Mutating a minibinder against a four helix bundle protein

The target is a four helix bundle protein with this sequence: MKSFRDLNIWKNAIKLVKLIYEITQTFPNSEIYGLTSQIRRAAVSVPSNIAEGHIRRHTAEFKQFLFIALGSLAELETQITISNELGYVNKDSKETVIQTIVVLSKQIRSLISKLTPNPQPLTPKI

The starting binder has this sequence: DSFASALDKWIDILIERMENTSGNEEELYSALRDVFKEMKKEDPEDAKIIYDLMIALIVEYLNDD

Backbone model:
């Protein structure tokens, strides 16, 4: 049986969410309902959209949710960059987050490519 | 600290239970539902986030060639 701990998308999604929650713990209290909330929401949206897309039976809907996950990663990159420019996140933490985003984005695009074209449709779609 | 610790704990619990299955989709999601039930009682604030990460694990496993 292959190891569940060797799955690349899962490993990087966990790494990203853990990193964001840890980094944002030290953000000023003035950002609790601003940047802290927004950046955590973007990070969590990545695994949430993967989960939502899979619950659906249809490949086209799964791809749509994966594209939404990519959009959340782009939003997160912008937000971590802004956080660094405001002095909330140091350079090393920003670079670690961005590198994790880049790797995860590549892995999600690879998964989308496996679903496109769909040579064995499981369920017809509009 | 507390989110990372909760995530690590529940991921380890889930993986152990999934390793005790045949690895088919029904058994993997049954294990997840059982773990989620326990997780909601103990770590209710983090349960949804951790649950979505656990689904992502199963999704990748089932789609891994």
């Amino acid at each position: 049986m292959k190891s569940f701990r060797d799955l690349n998308i899962w490993k990087n999604a966990i790494k990203l969410v853990k990193l964001i929650y840890e980094i944002t713990q030290t953000f000023p209290n003035s950002e609790i309902y601003g940047l802290t909330s927004q950046i955590r929401r973007a990070a969590v949206s990545v695994p949430s959209n993967i989960a939502e897309g899979h619950i659906r039976r249809h490949t086209a809907e799964f791809k749509q949710f994966l594209f939404i996950a990519l959009g959340s990663l782009a939003e997160l990159e912008t937000q971590i960059t802004i956080s660094n420019e405001l002095g909330y996140v140091n350079k090393d933490s920003k670079e670690t987050v961005i590198q994790t985003i880049v790797v995860l984005s590549k892995q999600i695009r690879s998964l989308i490519s496996k679903l496109t074209p769909n040579p064995q449709p499981l369920t017809p779609k509009i | 600290d507390s989110f990372a610790s909760a995530l690590d704990k529940w991921i380890d619990i889930l993986i152990e239970r999934m390793e005790n299955t045949s690895g088919n989709e029904e058994e993997l999601y049954s294990a997840l539902r059982d773990v989620f039930k326990e997780m909601k009682k103990e770590d209710p604030e983090d349960a949804k986030i951790i649950y979505d990460l656990m689904i992502a694990l199963i999704v990748e496993y089932l789609n891994d060639d």

All structures and binding outcomes here are computed predictions, and none comes from an assay.

Is L57V+N63L tolerated without loss of predicted affinity? Yes, it stays about the same. Both mutations lie in the binder's third helix, but neither the start nor the mutant docks convincingly, so there are no reliable contacts to compare. The starting binder remains the current lead.

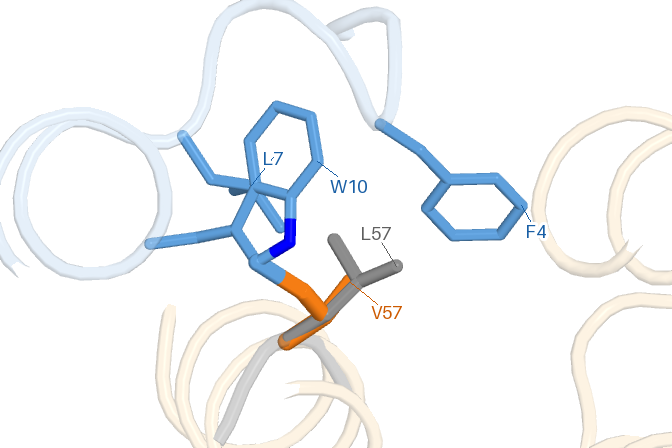
L57V beside target F4, L7 and W10, with the old side chain gray, the new one orange and target residues blue. The close-ups each come from a single predicted structure, whose polar contacts are dashed; some don't hold up in repeat predictions, and the text doesn't count them.

Does A56V make this a better or a worse binder in the prediction? A better one. A credible pose appears, with V56 in the third helix resting against target W10, P47 and I50. Valine's extra methyl groups probably fill this hydrophobic patch more fully than alanine can. A56V becomes the current lead.

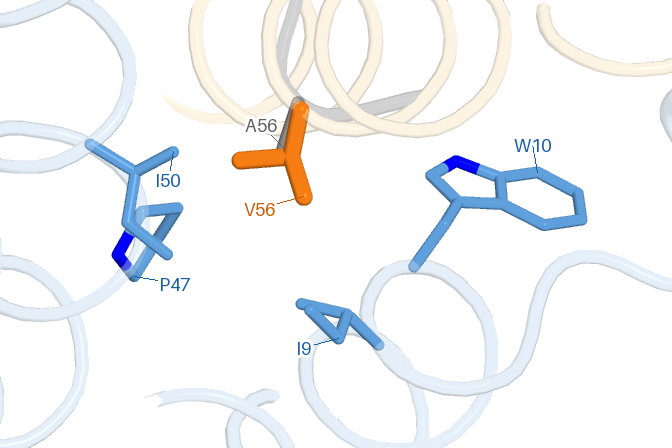
A56V with target I9, W10, P47 and I50.

For N63F, which way does predicted binding move? Neither way, to any real degree. Near the end of the third helix, asparagine touches target L111, while phenylalanine also reaches target F62 and L115. The contacts do not explain why this wider reach earns nothing, and N63 stays.

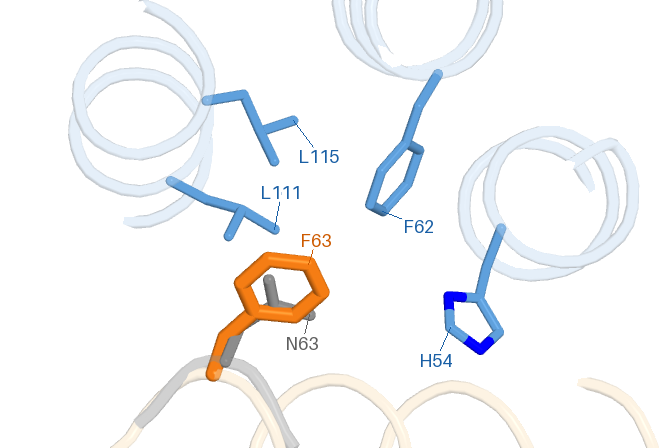
N63F with target H54, F62, L111 and L115.

Any predicted binding benefit from M18L+D52Y? No benefit, no harm. In the first helix, leucine meets target F4 just as methionine does. In the third, tyrosine keeps aspartate's contacts with target P47 and S48 but gives up the hydrogen bond to S48. The current lead is unchanged.

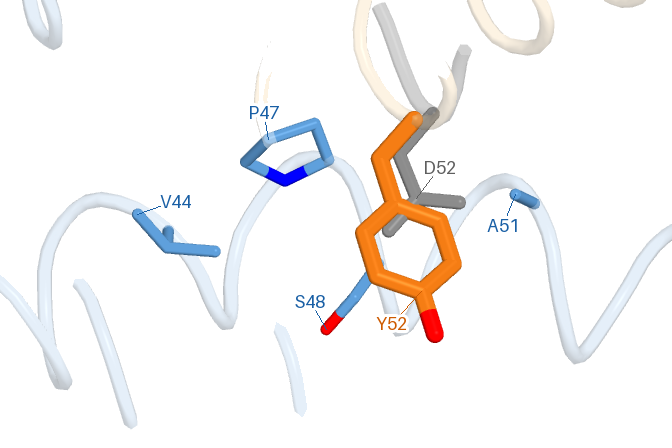
D52Y with target V44, P47, S48 and A51.

Is L7Q+I11Q predicted to improve binding, or is it a liability? It is a severe liability. In the current lead's first helix, L7 lies against target I14 and K18, and I11 against target W10 and I14. With two glutamines, no dependable pose remains. Polar amides probably suit this largely greasy surface poorly, though either mutation could be the main cause.

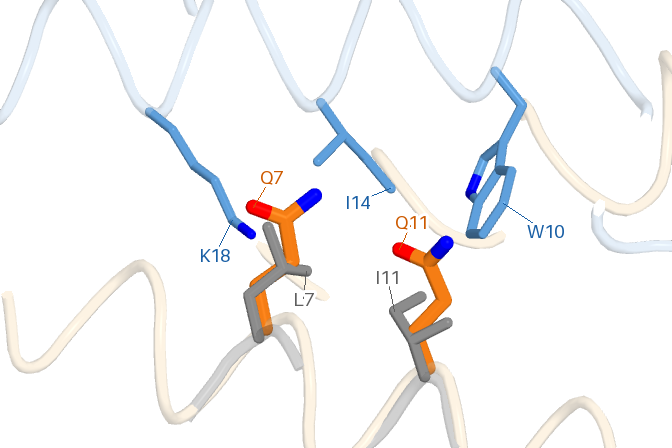
L7Q+I11Q laid onto the earlier design's pose, with target W10, I14 and K18.

Is N63S+D64N tolerated without loss of predicted affinity? Yes, with affinity about level. Serine only grazes target L111. In the binder's tail, D64 contacts target K2 and L7 and makes a backbone hydrogen bond to K2, whereas asparagine merely brushes target K2, L7 and K114. These end contacts seem to contribute little here, and the mutant is not adopted.

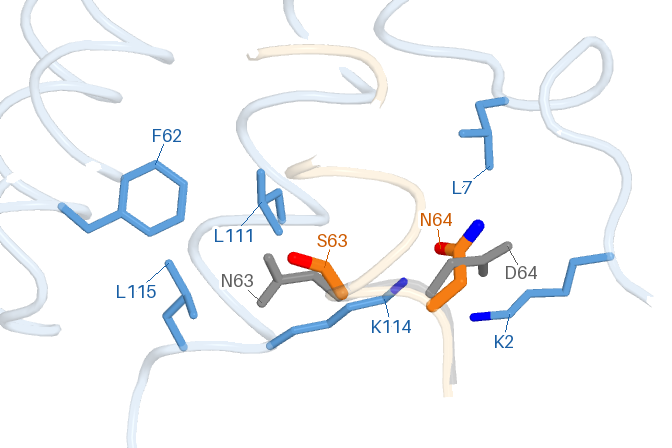
N63S+D64N with target K2, L7, F62, L111, K114 and L115.

Does D52Y+L57G yield a better or a worse predicted binder? A far better one. Y52 again lies on target P47 and S48 without the hydrogen bond. L57 presses on target F4, L7 and W10, while glycine hardly reaches the last two. Meanwhile binder L14 and M18 gain contact with target W10, and binder V59 with target I50, although binder D64 leaves target L7.

Removing the leucine may let the helices settle more closely around target W10. D52Y brought no gain alongside M18L, which points toward L57G, but the glycine is never tested alone. Both mutations enter the current lead.

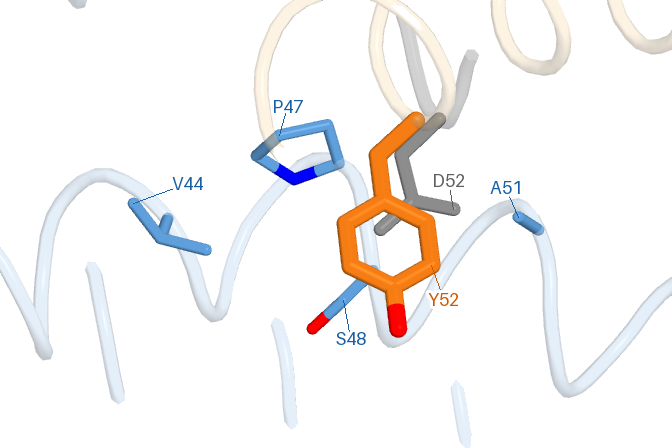
D52Y with target V44, P47, S48 and A51.

In which direction does L53A+D64S shift computed binding? Steeply downward. In the third helix, alanine keeps the backbone hydrogen bond to target W10 but loses leucine's packing against target A13, I14, V17 and P47. S64 trades a salt bridge with target K2 for hydrogen bonds. The vacated hydrophobic site is the likelier cause, since position 64 accepted an uncharged residue earlier. Neither mutation is kept.

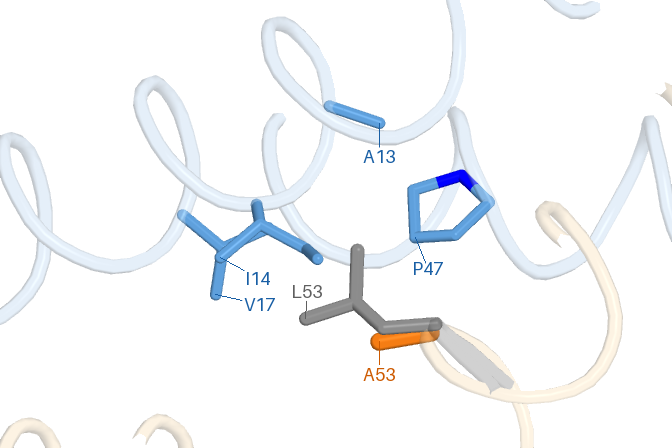
L53A with target A13, I14, V17 and P47.

Any predicted benefit from F3Y+D8E? None, it is a major liability. At the start of the first helix, F3 touches target V17, K18 and Y21, but tyrosine misses K18. E8 preserves the salt bridge to target K18 and also rests against it, while binder V59 loses target I50. The added hydroxyl or the longer acid may displace the binder, and both are set aside.

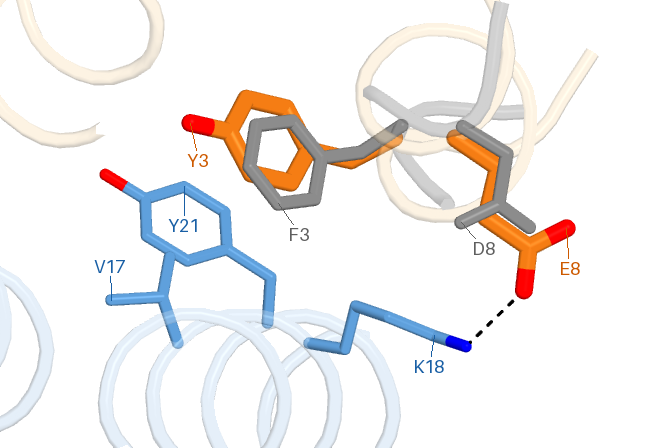
F3Y+D8E with target V17, K18 and Y21.

Does F3W+Y52Q help modelled binding, or hurt it? It hurts. Tryptophan touches the same target residues as F3. Glutamine forms a hydrogen bond to target S48 but leaves target P47, and binder D64 loses its salt bridge with target K2. A ring against the proline may be worth more than that hydrogen bond, though W3 could also be responsible. The current lead stands.

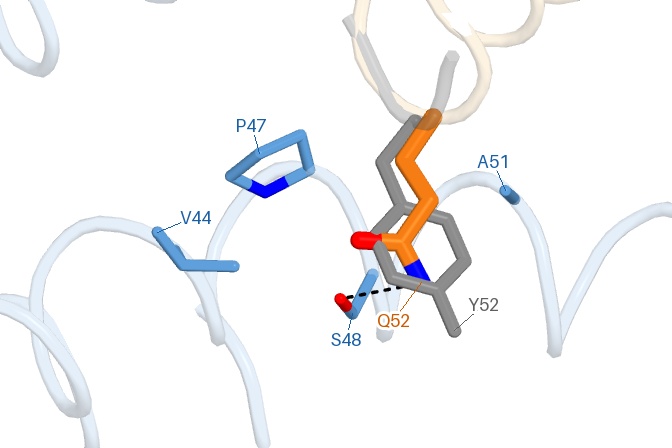
Y52Q with target V44, P47, S48 and A51.

Is F3Y+V59F tolerated without loss of predicted affinity? No, affinity falls. Y3 again misses target K18. In the third helix, V59 sits among target I50, H54 and F62, and phenylalanine exchanges I50 for target L111. Some contacts form elsewhere, but binder A4, L7 and L14 lose target K18, I14 and W10 respectively. This suggests the larger side chains shift the first helix, and neither is retained.

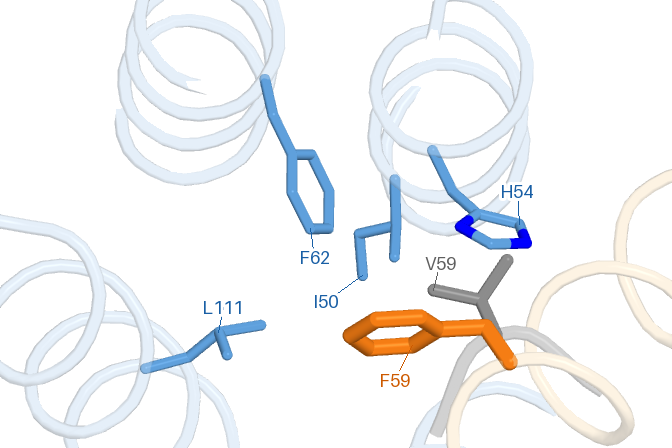
V59F with target I50, H54, F62 and L111.

Is E60I predicted to make a better or a worse binder? A much worse one. Isoleucine at this third-helix position still touches target L7 and I9, but cannot make glutamate's hydrogen bonds to the backbone of target N8, I9 and W10. Those residues begin a helix, where exposed backbone NH groups favor a negative partner, so the carboxylate probably acts as a cap. E60 stays.

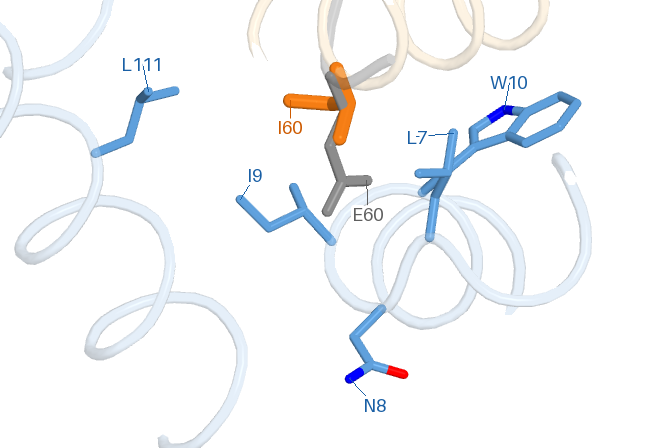
E60I with target L7, N8, I9, W10 and L111.

For E19D+M54W, which way does predicted binding go? Downward. The shorter aspartate in the first helix loses target F4. In the third helix, M54 scarcely meets target W10, while tryptophan lies against both target F4 and W10. However, binder L14 and M18 lose target W10, and binder I15 loses target F4. The large ring may crowd out existing contacts, and the pair is dropped.

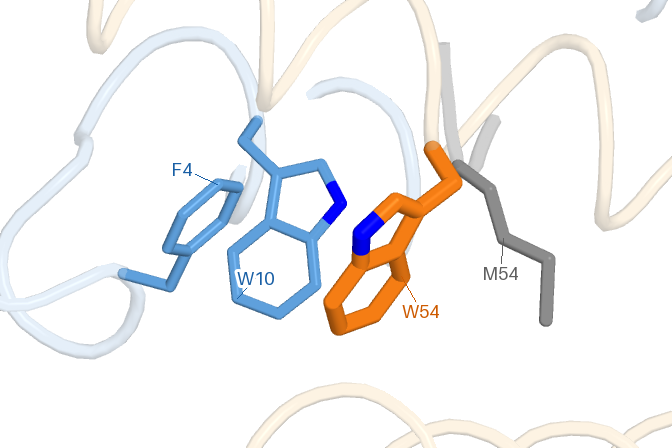
M54W with target F4 and W10.

Any predicted binding benefit from Y61I? None, it is a liability. Late in the third helix, isoleucine touches target F4 and L7 as tyrosine does, but L28 in the binder's second helix loses target F4. The flat aromatic ring probably fits this target loop better, so Y61 remains.

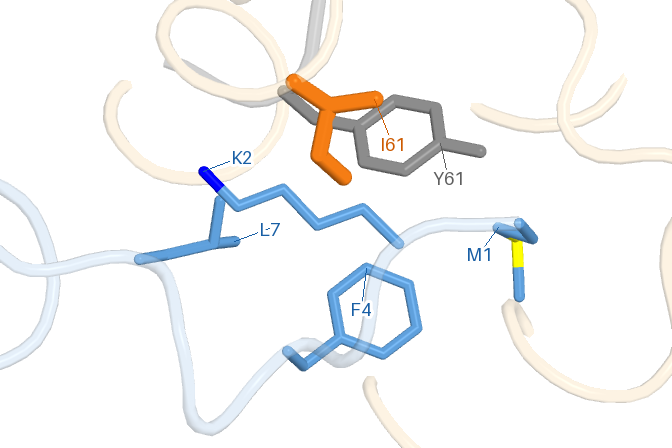
Y61I with target M1, K2, F4 and L7.

Does I55F+Y61I improve computed binding, or is it a liability? It is a heavy liability. I61 behaves as before, and phenylalanine in the third helix keeps target A51 while adding the target's own I55. Binder L14 and M18 lose target W10, and binder I15 loses target R5. The drop exceeds that of Y61I alone, suggesting that bulk at binder position 55 disturbs the fit. The current lead holds.

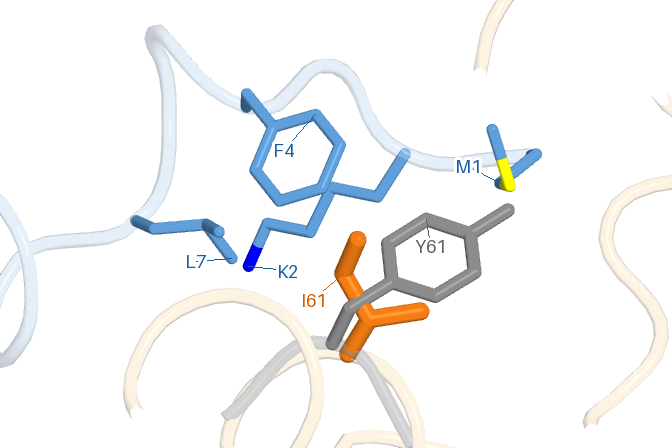
Y61I with target M1, K2, F4 and L7.

Is F3W+N63M tolerated without loss of predicted affinity? No, affinity declines. W3 retains the contacts of F3, and methionine extends from target L111 to F62 and L115. Binder D64 loses its salt bridge with target K2, although new backbone hydrogen bonds to K2 appear. Earlier changes at position 63 were neutral, so tryptophan is the likelier cause, but it is not isolated. Neither is carried forward.

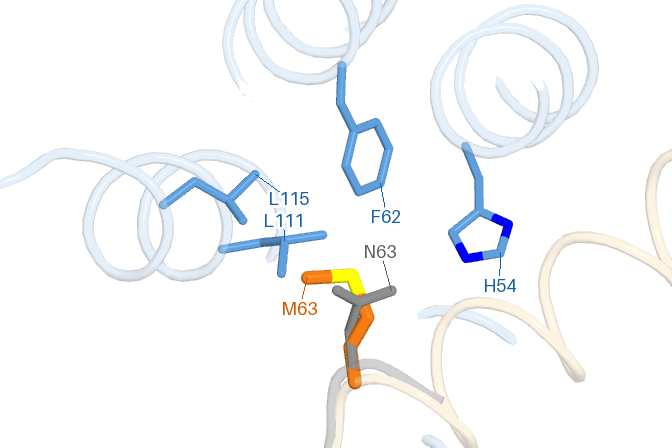
N63M with target H54, F62, L111 and L115.

Does K41E+I55V give a better or a worse binder in the model? A better one. Position 41, in the second helix, has no lasting target contact as lysine or glutamate. Valine meets target A51 just as isoleucine does, and binder Y29 stops packing against target H54. The contacts leave the gain unexplained, though a smaller residue or a more negative binder might help. Both mutations are kept.

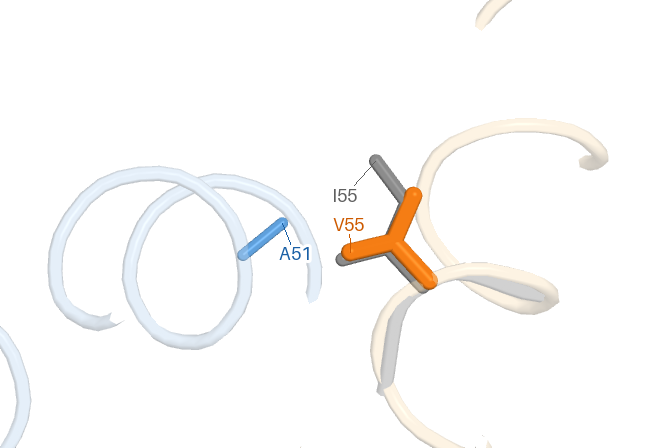
I55V with target A51.

This mutant is the best overall. It carries K41E+D52Y+I55V+A56V+L57G, has a confidently modelled interface and is predicted to bind far better than the start.

Its sequence is: DSFASALDKWIDILIERMENTSGNEEELYSALRDVFKEMKEEDPEDAKIIYYLMVVGIVEYLNDD

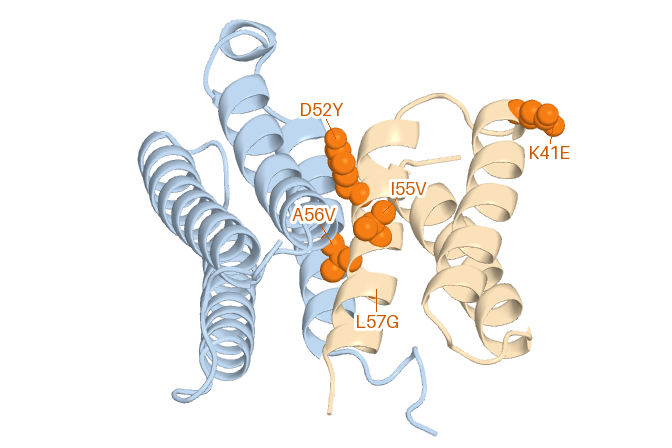
The final complex, with the target pale blue, the binder pale orange and side chains that differ from the start as orange spheres.

What does this target want from a binder? The predictions favor closely fitted hydrophobic side chains around target W10, I14, V17, P47 and I50, supplied by binder L7, I11, L53 and V56, with L14, I15 and M18 also covering target W10. They favor phenylalanine at binder position 3, tyrosine at 61 and probably at 52, compact valines at 55 and 59, and glycine at 57, though most of these preferences rest on paired mutations. The clearest polar requirement is binder E60 against the backbone of target N8, I9 and W10. Binder D8, D12 and D64 add salt bridges to the target's basic residues, but their individual value is unproven.

The predictions argue against making the hydrophobic core polar, shrinking binder L53, replacing the E60 carboxylate with a hydrocarbon, or placing larger aromatics at binder positions 3, 54, 55 and 59. Extra hydrophobic contact at position 63 brings no predicted gain, so a good fit appears to matter more than a long reach.